# Tuning an antibody Fv against PaaD

The target is the phenylacetic acid degradation protein PaaD from the TACK group of archaea.

Target sequence: MSGDGELKRLFDKFSQDPYCRLLGIRLLELKRGYSKVALRVTEDMLNFHGVAHGGLILSVADAAFAAASNSHNRVAIALNININYRRPVRAGEELVAEAFEESLGRTTALYRVVVRDSAGNVVAICEGLAYRRDEPVVS

Starting Fv, numbered sequentially along each chain: VH: QVQLQQSDAELVKPGASVKISCKASGYTFILDSMHWAKQKPEQGLEWIGYITVFNLDAKYNEKFKGKATLTADKSSSTAYMQLNSLTSEDSAVYFCKRLSLQHWGQGTTLTVSS VL: DIQMTQSPASLSVSVGETVTITCRASENIGIKVAWYQQKQGKSPQLLVYAISRLADGVPSRFSGSGSGTQYSLKINSLQSEDFGSYYCQHHNYSDETFGGGTRLEIK

Structure prediction before any mutation:
């Protein structure tokens, strides 16, 4: 099975993620240990201060983390996610998250996620730890 | 403070190659991408491509495939663009820029003359 | 491939006038639009991003607008320091496309 063919099937499978579809999170790029996703912030996604909900920003970061951690075609499940919020975001902005694989072990993997706004300013920095199973994500 | 410092102007002959550098500081170079653009005298900006520093993967505007090669050195926080088989059409100012829309290098003038 | 068609190519105007520069995208690009000012011999400087958001330090006489395929940069009450070139940009957080530019000359 070629690496390009497998990555394409992984891309397609992640693009059908029900939660990402619910929120409108789109997968833009997927490579082994790397992903890029985007989401447009809508009025329904704001907190009571009128800025993007911290949970929404975390959801975008988690989507990037999930795609990157599963990019080796081994089922990967989140064990821990932490996030530090650096900048507020208003409705109508677009969030872009990139996940970078910092460490790949046999049973665990660690990812850095950077979330940016439309101008490329850092909105949040996230660290994710995944548990790796032996089952493939796609056959 | 973010700074992108490009190498000095170059005067070269047709057929030669040149390598332009862009040294980055003030941000985490490895977790970002470096873009390059061309501007011919009295003309507009043209996007060349970018390199994702983390995995050293480059993507090119189709017009520049074969003309430009993008690389990066993680340890020196420096991005490079090599231009090959130079002609007078390659005479331009070349900019590096970050994924962030605000951060551009100062430009490197390339003059190709016979 | 996204194309950005910018107009006009040049303008000659007086201080105090109001100017509108337009860009048409070949397809709907949403908020993925930015505008730059470039002085002779300098690198581009970000003015507007996400259609209408002013970059830090940009005077309020600059404004951006648009939707779908039509985007505009407006400069109210031109000042002598506003002459130079202006560019629109589509960016999808990877690929980029610039408009052809508008040279603004102050009489």
């Amino acid at each position: 099975m070629s690496g390009d063919g497998e990555l394409k099937r992984l891309f397609d499978k992640f693009s059908q993620d029900p939660y990402c579809r619910l929120l409108g999170i789109r997968l833009l790029e997927l490579k082994r240990g790397y992903s890029k996703v985007a989401l447009r912030v809508t009025e329904d996604m704001l907190n009571f201060h009128g800025v993007a909900h911290g949970g929404l920003i975390l959801s975008v970061a988690d989507a990037a983390f999930a795609a990157a951690s599963n990019s080796h075609n081994r089922v990967a499940i989140a064990l821990n996610i932490n996030i530090n919020y650096r900048r507020p975001v208003r409705a109508g902005e677009e969030l872009v998250a990139e996940a970078f694989e910092e460490s790949l072990g046999r049973t665990t993997a660690l990812y850095r996620v950077v979330v940016r706004d439309s101008a490329g300013n850092v909105v949040a920095i996230c660290e994710g730890l995944a548990y790796r199973r032996d089952e493939p994500v796609v056959s | 403070q973010v700074q992108l410092q490009q190498s000095d102007a170059e005067l070269v002959k047709p057929g030669a190659s040149v390598k332009i550098s862009c040294k980055a500081s003030g941000y985490t170079f490895i977790l970002d991408s470096m873009h390059w653009a061309k501007q011919k005298p009295e003309q507009g900006l043209e996007w060349i491509g970018y390199i994702t520093v983390f995995n050293l993967d480059a993507k090119y505007n189709e017009k520049f495939k074969g003309k430009a090669t993008l690389t990066a050195d993680k340890s020196s926080s420096t991005a490079y663009m090599q231009l090959n088989s130079l002609t007078s059409e390659d005479s331009a100012v070349y900019f590096c820029k970050r994924l962030s829309l605000q951060h551009w290098g100062q430009g490197t003038t390339l003059t190709v003359s016979s | 491939d996204i194309q950005m068609t910018q107009s006009p190519a040049s303008l000659s105007v007086s201080v105090g006038e109001t100017v509108t520069i337009t860009c048409r995208a070949s397809e709907n690009i949403g908020i993925k639009v930015a505008w730059y000012q470039q002085k002779q011999g300098k690198s581009p400087q970000l003015l507007v991003y996400a259609i209408s958001r002013l970059a830090d330090g940009v005077p309020s006489r600059f404004s951006g607008s648009g939707s779908g395929t039509q985007y505009s940069l407006k400069i109210n009450s031109l000042q002598s320091e506003d002459f130079g070139s202006y560019y629109c940009q589509h960016h999808n957080y990877s690929d980029e496309t610039f408009g052809g530019g508008t040279r603004l000359e102050i009489k």

All structures and outcomes here are computed, with each effect judged by comparing predicted interfaces rather than by measurement.

## Heavy-chain CDR-H3 and the CDR1 loops

What does heavy-chain S100G do to predicted binding? It reduces it sharply, and the starting design remains the incumbent. Ser100, in CDR-H3, only grazes the target's Ala119 and Gly120, yet the glycine variant cannot be docked with confidence. So little contact hardly explains the loss; glycine may make the loop too flexible.

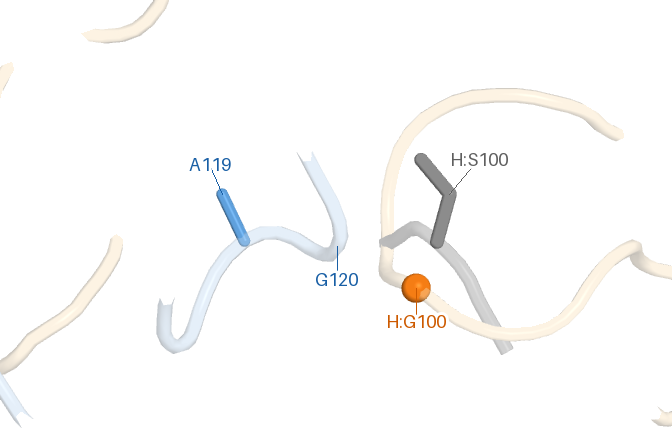
Heavy-chain S100G near Ala119 and Gly120, with the old side chain in gray, the new in orange and target residues in blue. These views use one predicted model apiece and draw its polar contacts as dashes; a bond that most other predictions lack is treated as absent in the text.

Are heavy-chain L31Q and light-chain G30D together likely to strengthen binding? Yes, likely, and both swaps enter the incumbent. In CDR-H1, Leu31 rests against the target's Phe100 and Arg112; glutamine keeps the Phe100 contact, and its backbone hydrogen-bonds to Arg116. In CDR-L1, Gly30 has no steady partner, whereas aspartate forms a salt bridge with the target's Arg40. Light-chain Lys32 also pairs with the target's Glu94. Either swap, or both, could account for the gain.

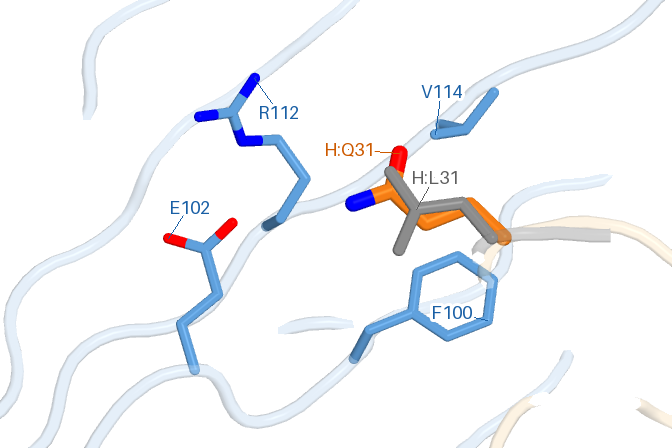
Heavy-chain L31Q beside the target's Phe100, Glu102, Arg112 and Val114.

Should heavy-chain L101P be considered a downgrade from the incumbent? Yes, a severe predicted downgrade, and leucine stays. Leu101 lies against the target's Ala119, and their backbones share a hydrogen bond. With proline, no reliable binding arrangement emerges. Proline lacks an amide hydrogen and restricts the backbone, so it may break that bond or distort CDR-H3.

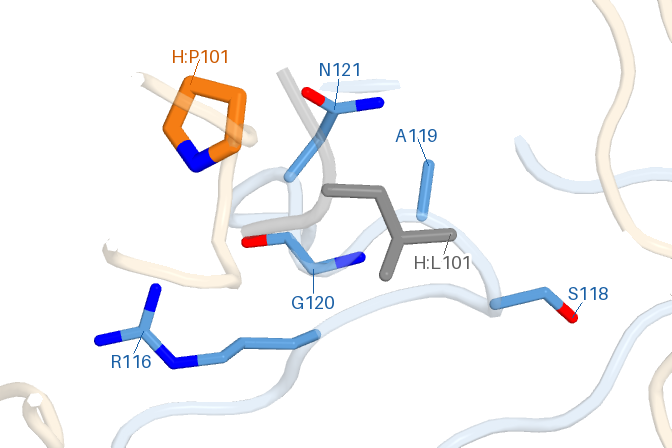
Heavy-chain L101P laid onto the earlier design's pose, near the target's Arg116 and Ser118 to Asn121.

Does light-chain K32Y enhance binding to the target? Yes, it is predicted to, and this step gives a new incumbent. Lys32 makes a salt bridge with the target's Glu94. Tyrosine packs against that glutamate and hydrogen-bonds to it, Arg26 and Arg40, although light-chain Ile31 loses touch with the target's Gly92. A neutral hydroxyl can both donate and accept hydrogen bonds, which probably suits this patch of mixed charges better than lysine does.

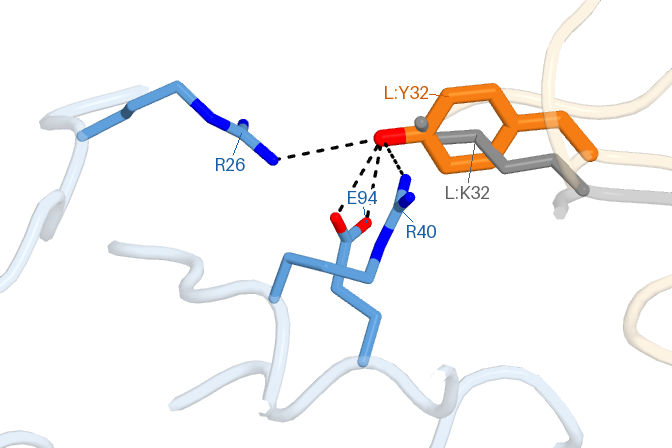
Light-chain K32Y among the target's Arg26, Arg40 and Glu94.

## Heavy-chain CDR-H1, CDR-H2 and light-chain CDR-L1

Would adopting heavy-chain D32N improve the design? Yes, the predicted improvement is large, and the swap is carried forward. Asp32 forms a salt bridge with the target's Arg116, and asparagine replaces it with a hydrogen bond. Heavy-chain Tyr50 gains a hydrogen bond to the target's Glu29, while heavy-chain Leu101 shifts from Ala119 to Ser118. These contacts do not readily explain so large a gain; perhaps a neutral amide costs less to bury than a charge.

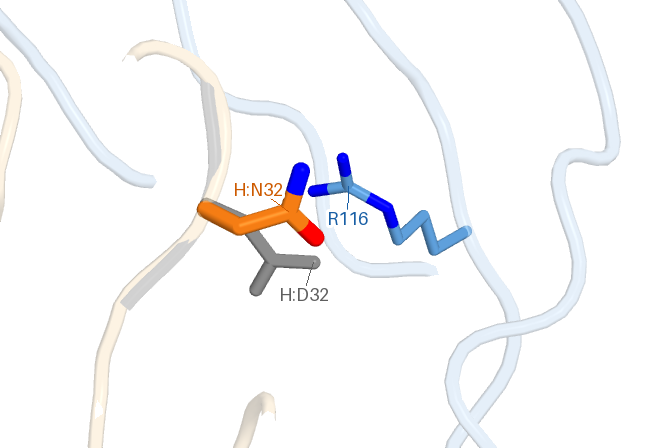
Heavy-chain D32N beside the target's Arg116.

How does heavy-chain N32R affect modelled binding? It weakens it greatly, so asparagine stays. The hydrogen bond to the target's Arg116 gives way to two arginines pressed together, and repulsion and crowding are plausible causes. In CDR-H2, heavy-chain Tyr50 and Lys59 also let go of the target's Glu29, and Thr52 leaves its Tyr34.

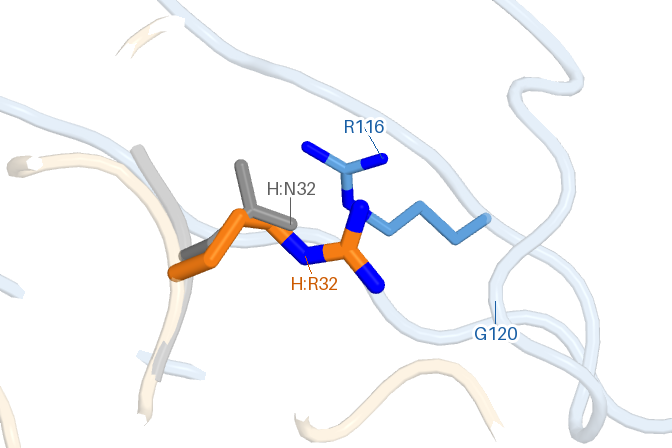
Heavy-chain N32R near the target's Arg116 and Gly120.

Is the pairing of heavy-chain F54N with light-chain Y32F likely to strengthen binding? No, it probably weakens it a great deal, and neither swap is kept. Phe54, in CDR-H2, nestles against the target's Tyr34, Phe100 and Glu101, but asparagine reaches only Phe100. At light-chain position 32, phenylalanine still leans on the target's Glu94 but has no hydroxyl to bond with Arg26, Arg40 or Glu94. This step cannot separate the two costs.

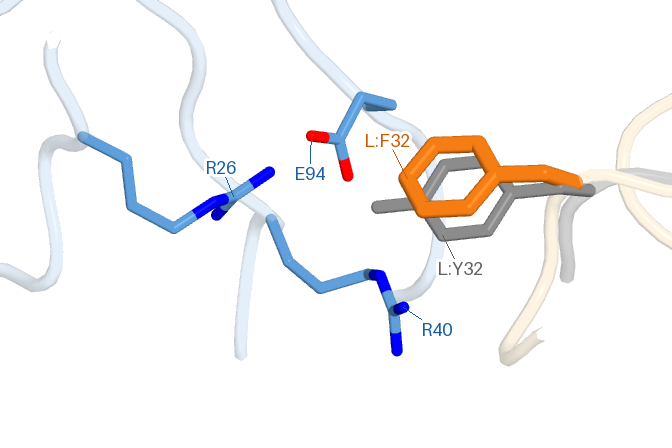
Light-chain Y32F among the target's Arg26, Arg40 and Glu94.

Is heavy-chain N32G a downgrade? Yes, a predicted downgrade, and the incumbent holds. Glycine gives up the hydrogen bond to the target's Arg116 and merely brushes its Phe100. Since asparagine outdoes aspartate, arginine and glycine here, the position seems to want a compact, uncharged side chain that can hydrogen-bond.

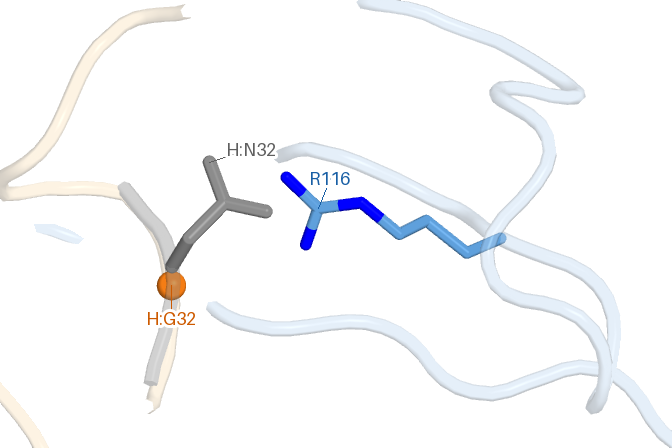
Heavy-chain N32G beside the target's Arg116.

Does heavy-chain K59H enhance binding? No, predicted binding is essentially unaltered, and lysine is retained. Lys59, in CDR-H2, has a salt bridge with the target's Glu29, which histidine scarcely reaches. Heavy-chain Tyr50 also loses its bond to that glutamate, and heavy-chain Asp57 ends up near its like charge. That all this costs so little suggests the Glu29 contacts are secondary.

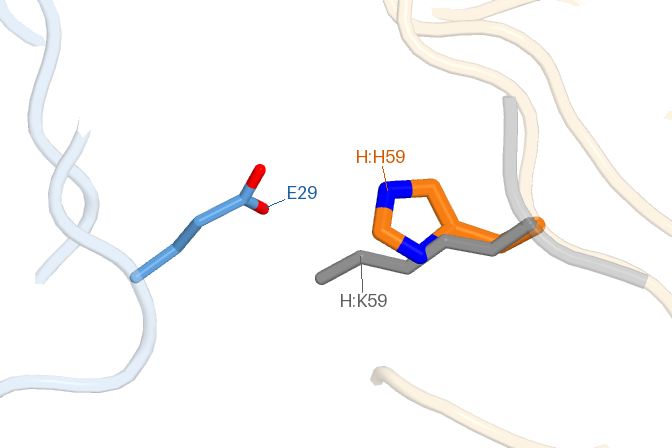
Heavy-chain K59H beside the target's Glu29.

Would taking heavy-chain Q31D and F54M together improve on the incumbent? No, the prediction is a major setback, and both are dropped. Aspartate keeps glutamine's contacts with the target's Phe100 and Arg116, adding packing on Arg112 and Val114 and a salt bridge to Arg112. Methionine touches the target's Phe100 but loses Tyr34 and Glu101. Heavy-chain Lys59 and Leu101 and light-chain Arg53 each shed a contact too. The missing ring may outweigh the new salt bridge, but neither swap is tested alone.

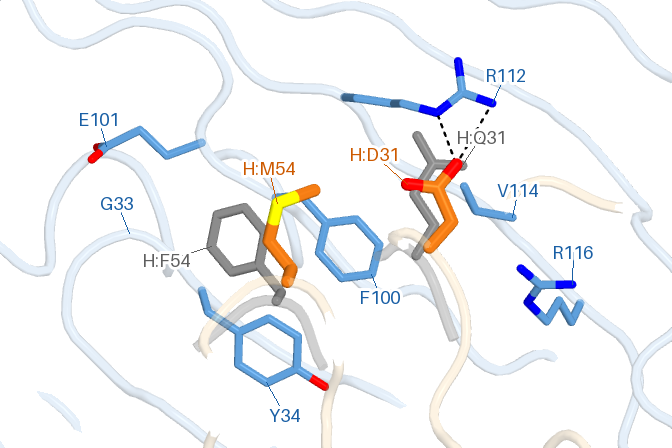
Heavy-chain Q31D and F54M near the target's Tyr34, Phe100, Glu101, Arg112, Val114 and Arg116.

## The target's Arg116 to Asn121 stretch and its strands

What is the predicted consequence of heavy-chain R98F? Binding is reduced, so arginine stays. Arg98, in CDR-H3, sits close to the like charge of the target's Arg116, but also hydrogen-bonds to the backbone of its Gly120. Phenylalanine makes no lasting contact. Heavy-chain Gln102 gains a bond to the target's Asn121, while heavy-chain Gln31 loses its bond to Arg116, and heavy-chain Tyr50 and Lys59 lose Glu29. Arginine's anchoring apparently outweighs any repulsion.

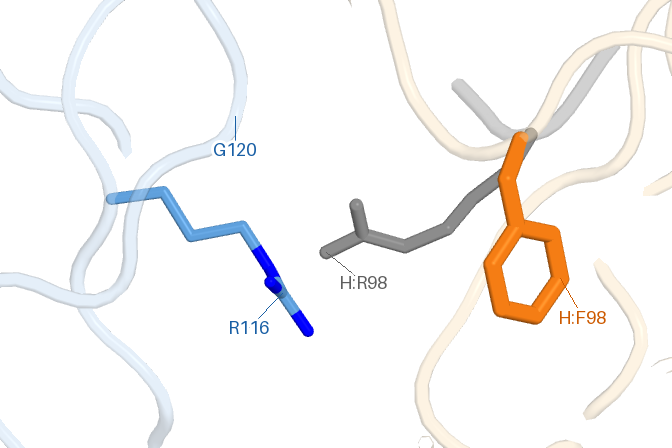
Heavy-chain R98F near the target's Arg116 and Gly120.

Is heavy-chain F54G likely to strengthen binding? No, it probably weakens it, and the incumbent stands. The ring's packing on the target's Tyr34, Phe100 and Glu101 shrinks to a faint touch on Phe100. Heavy-chain Gln31 picks up the target's Val114, seemingly without making up the loss. As the only swap in this step, it shows that the predictions depend on Phe54.

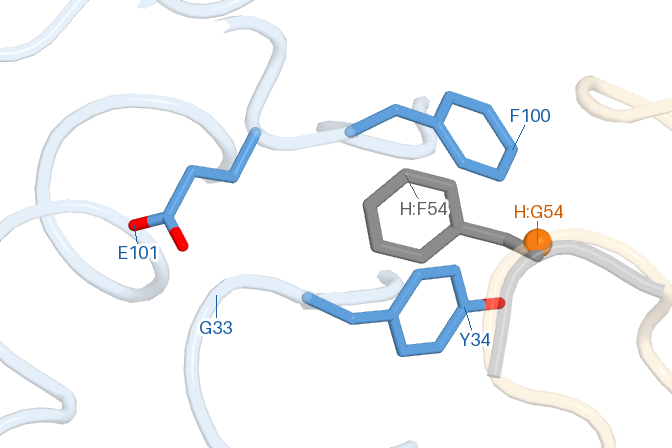
Heavy-chain F54G near the target's Gly33, Tyr34, Phe100 and Glu101.

Should light-chain Y49K count as a downgrade? Yes, it is a modelled downgrade, and tyrosine remains. This framework residue lies against the target's Ser118 and Ala119. Lysine keeps Ala119 and adds a salt bridge to Asp117, but loses Ser118. Heavy-chain Leu99 also slips off the target's Arg116, and light-chain Tyr32 loses its bond to Arg40. A broad ring probably supports this target loop better than a flexible charged side chain.

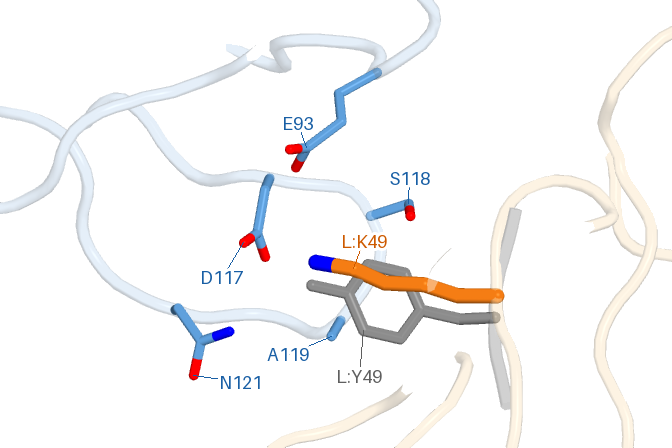
Light-chain Y49K near the target's Glu93, Asp117, Ser118, Ala119 and Asn121.

Does heavy-chain F54L enhance binding? No, it is expected to reduce it, and the swap is not kept. Leucine preserves packing on the target's Tyr34 and Phe100 but misses Glu101, as every replacement tried here does. Hydrophobicity alone seems insufficient; the site appears to need the ring's reach and flat shape.

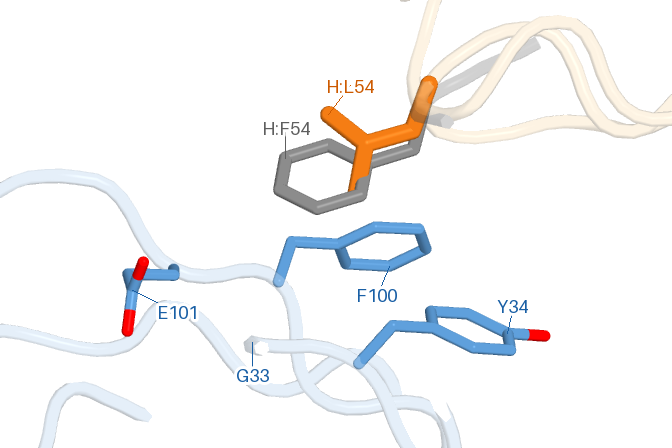
Heavy-chain F54L near the target's Gly33, Tyr34, Phe100 and Glu101.

Would combining heavy-chain N55Y with light-chain I31E improve the design? No, it is a large predicted setback, and the incumbent is unchanged. Asn55, in CDR-H2, skims the target's Lys31 and Tyr34, while tyrosine packs on Lys31. Glutamate keeps isoleucine's packing on the target's Arg40 and adds a salt bridge, but light-chain Asp30 loses its own bridge to that arginine. Light-chain Arg53 loses its backbone bond to the target's Ala91 and nears the like charge of Arg87. The adjacent acids may compete for Arg40, though the blame cannot be assigned to one swap.

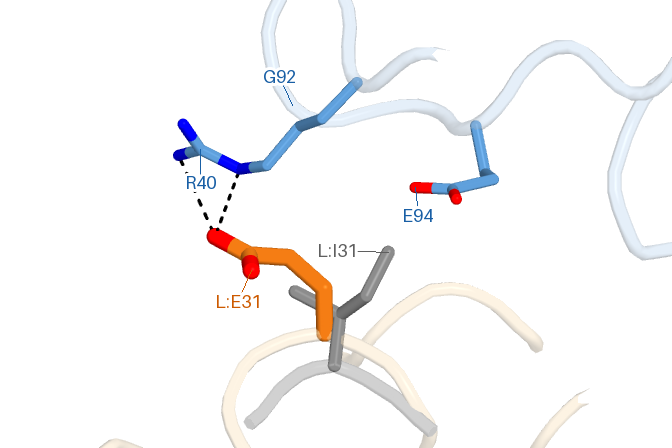
Light-chain I31E near the target's Arg40, Gly92 and Glu94.

## The whole interface

The best design carries heavy-chain L31Q and D32N with light-chain G30D and K32Y. It is predicted to bind far better than the start, through a confidently modelled interface.

Final sequence: VH: QVQLQQSDAELVKPGASVKISCKASGYTFIQNSMHWAKQKPEQGLEWIGYITVFNLDAKYNEKFKGKATLTADKSSSTAYMQLNSLTSEDSAVYFCKRLSLQHWGQGTTLTVSS VL: DIQMTQSPASLSVSVGETVTITCRASENIDIYVAWYQQKQGKSPQLLVYAISRLADGVPSRFSGSGSGTQYSLKINSLQSEDFGSYYCQHHNYSDETFGGGTRLEIK

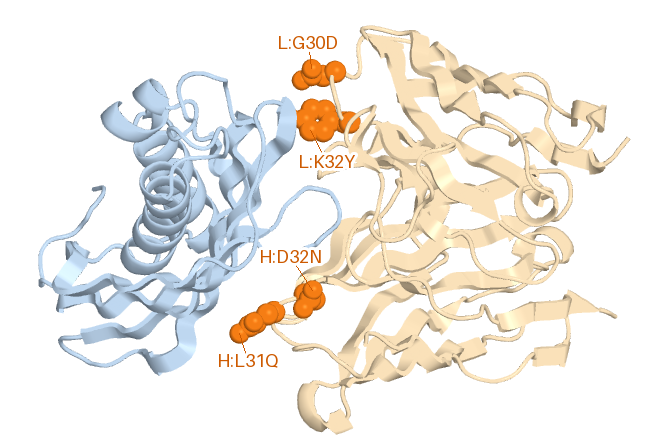
The final complex, with the target in pale blue, the binder in pale orange and side chains that differ from the start as orange spheres.

What does this target want from a binder? The predictions favor neutral hydrogen-bonding side chains at two charged sites: heavy-chain Asn32 facing the target's Arg116, and light-chain Tyr32 among its Arg26, Arg40 and Glu94. They favor aromatic rings at heavy-chain 54, against the target's Tyr34, Phe100 and Glu101, and at light-chain 49, against its Ser118 and Ala119. They also favor keeping heavy-chain Arg98, Ser100 and Leu101 beside the target loop around Ala119 and Gly120. Heavy-chain Gln31 and light-chain Asp30 are supported only as a pair, while heavy-chain 59 tolerates histidine.

The predictions argue against glycine at heavy-chain 100, proline at 101, a charge or glycine at heavy-chain 32, and non-aromatic replacements for heavy-chain Phe54. They also caution against valuing a salt bridge for its own sake, since several variants gain one and still fare worse.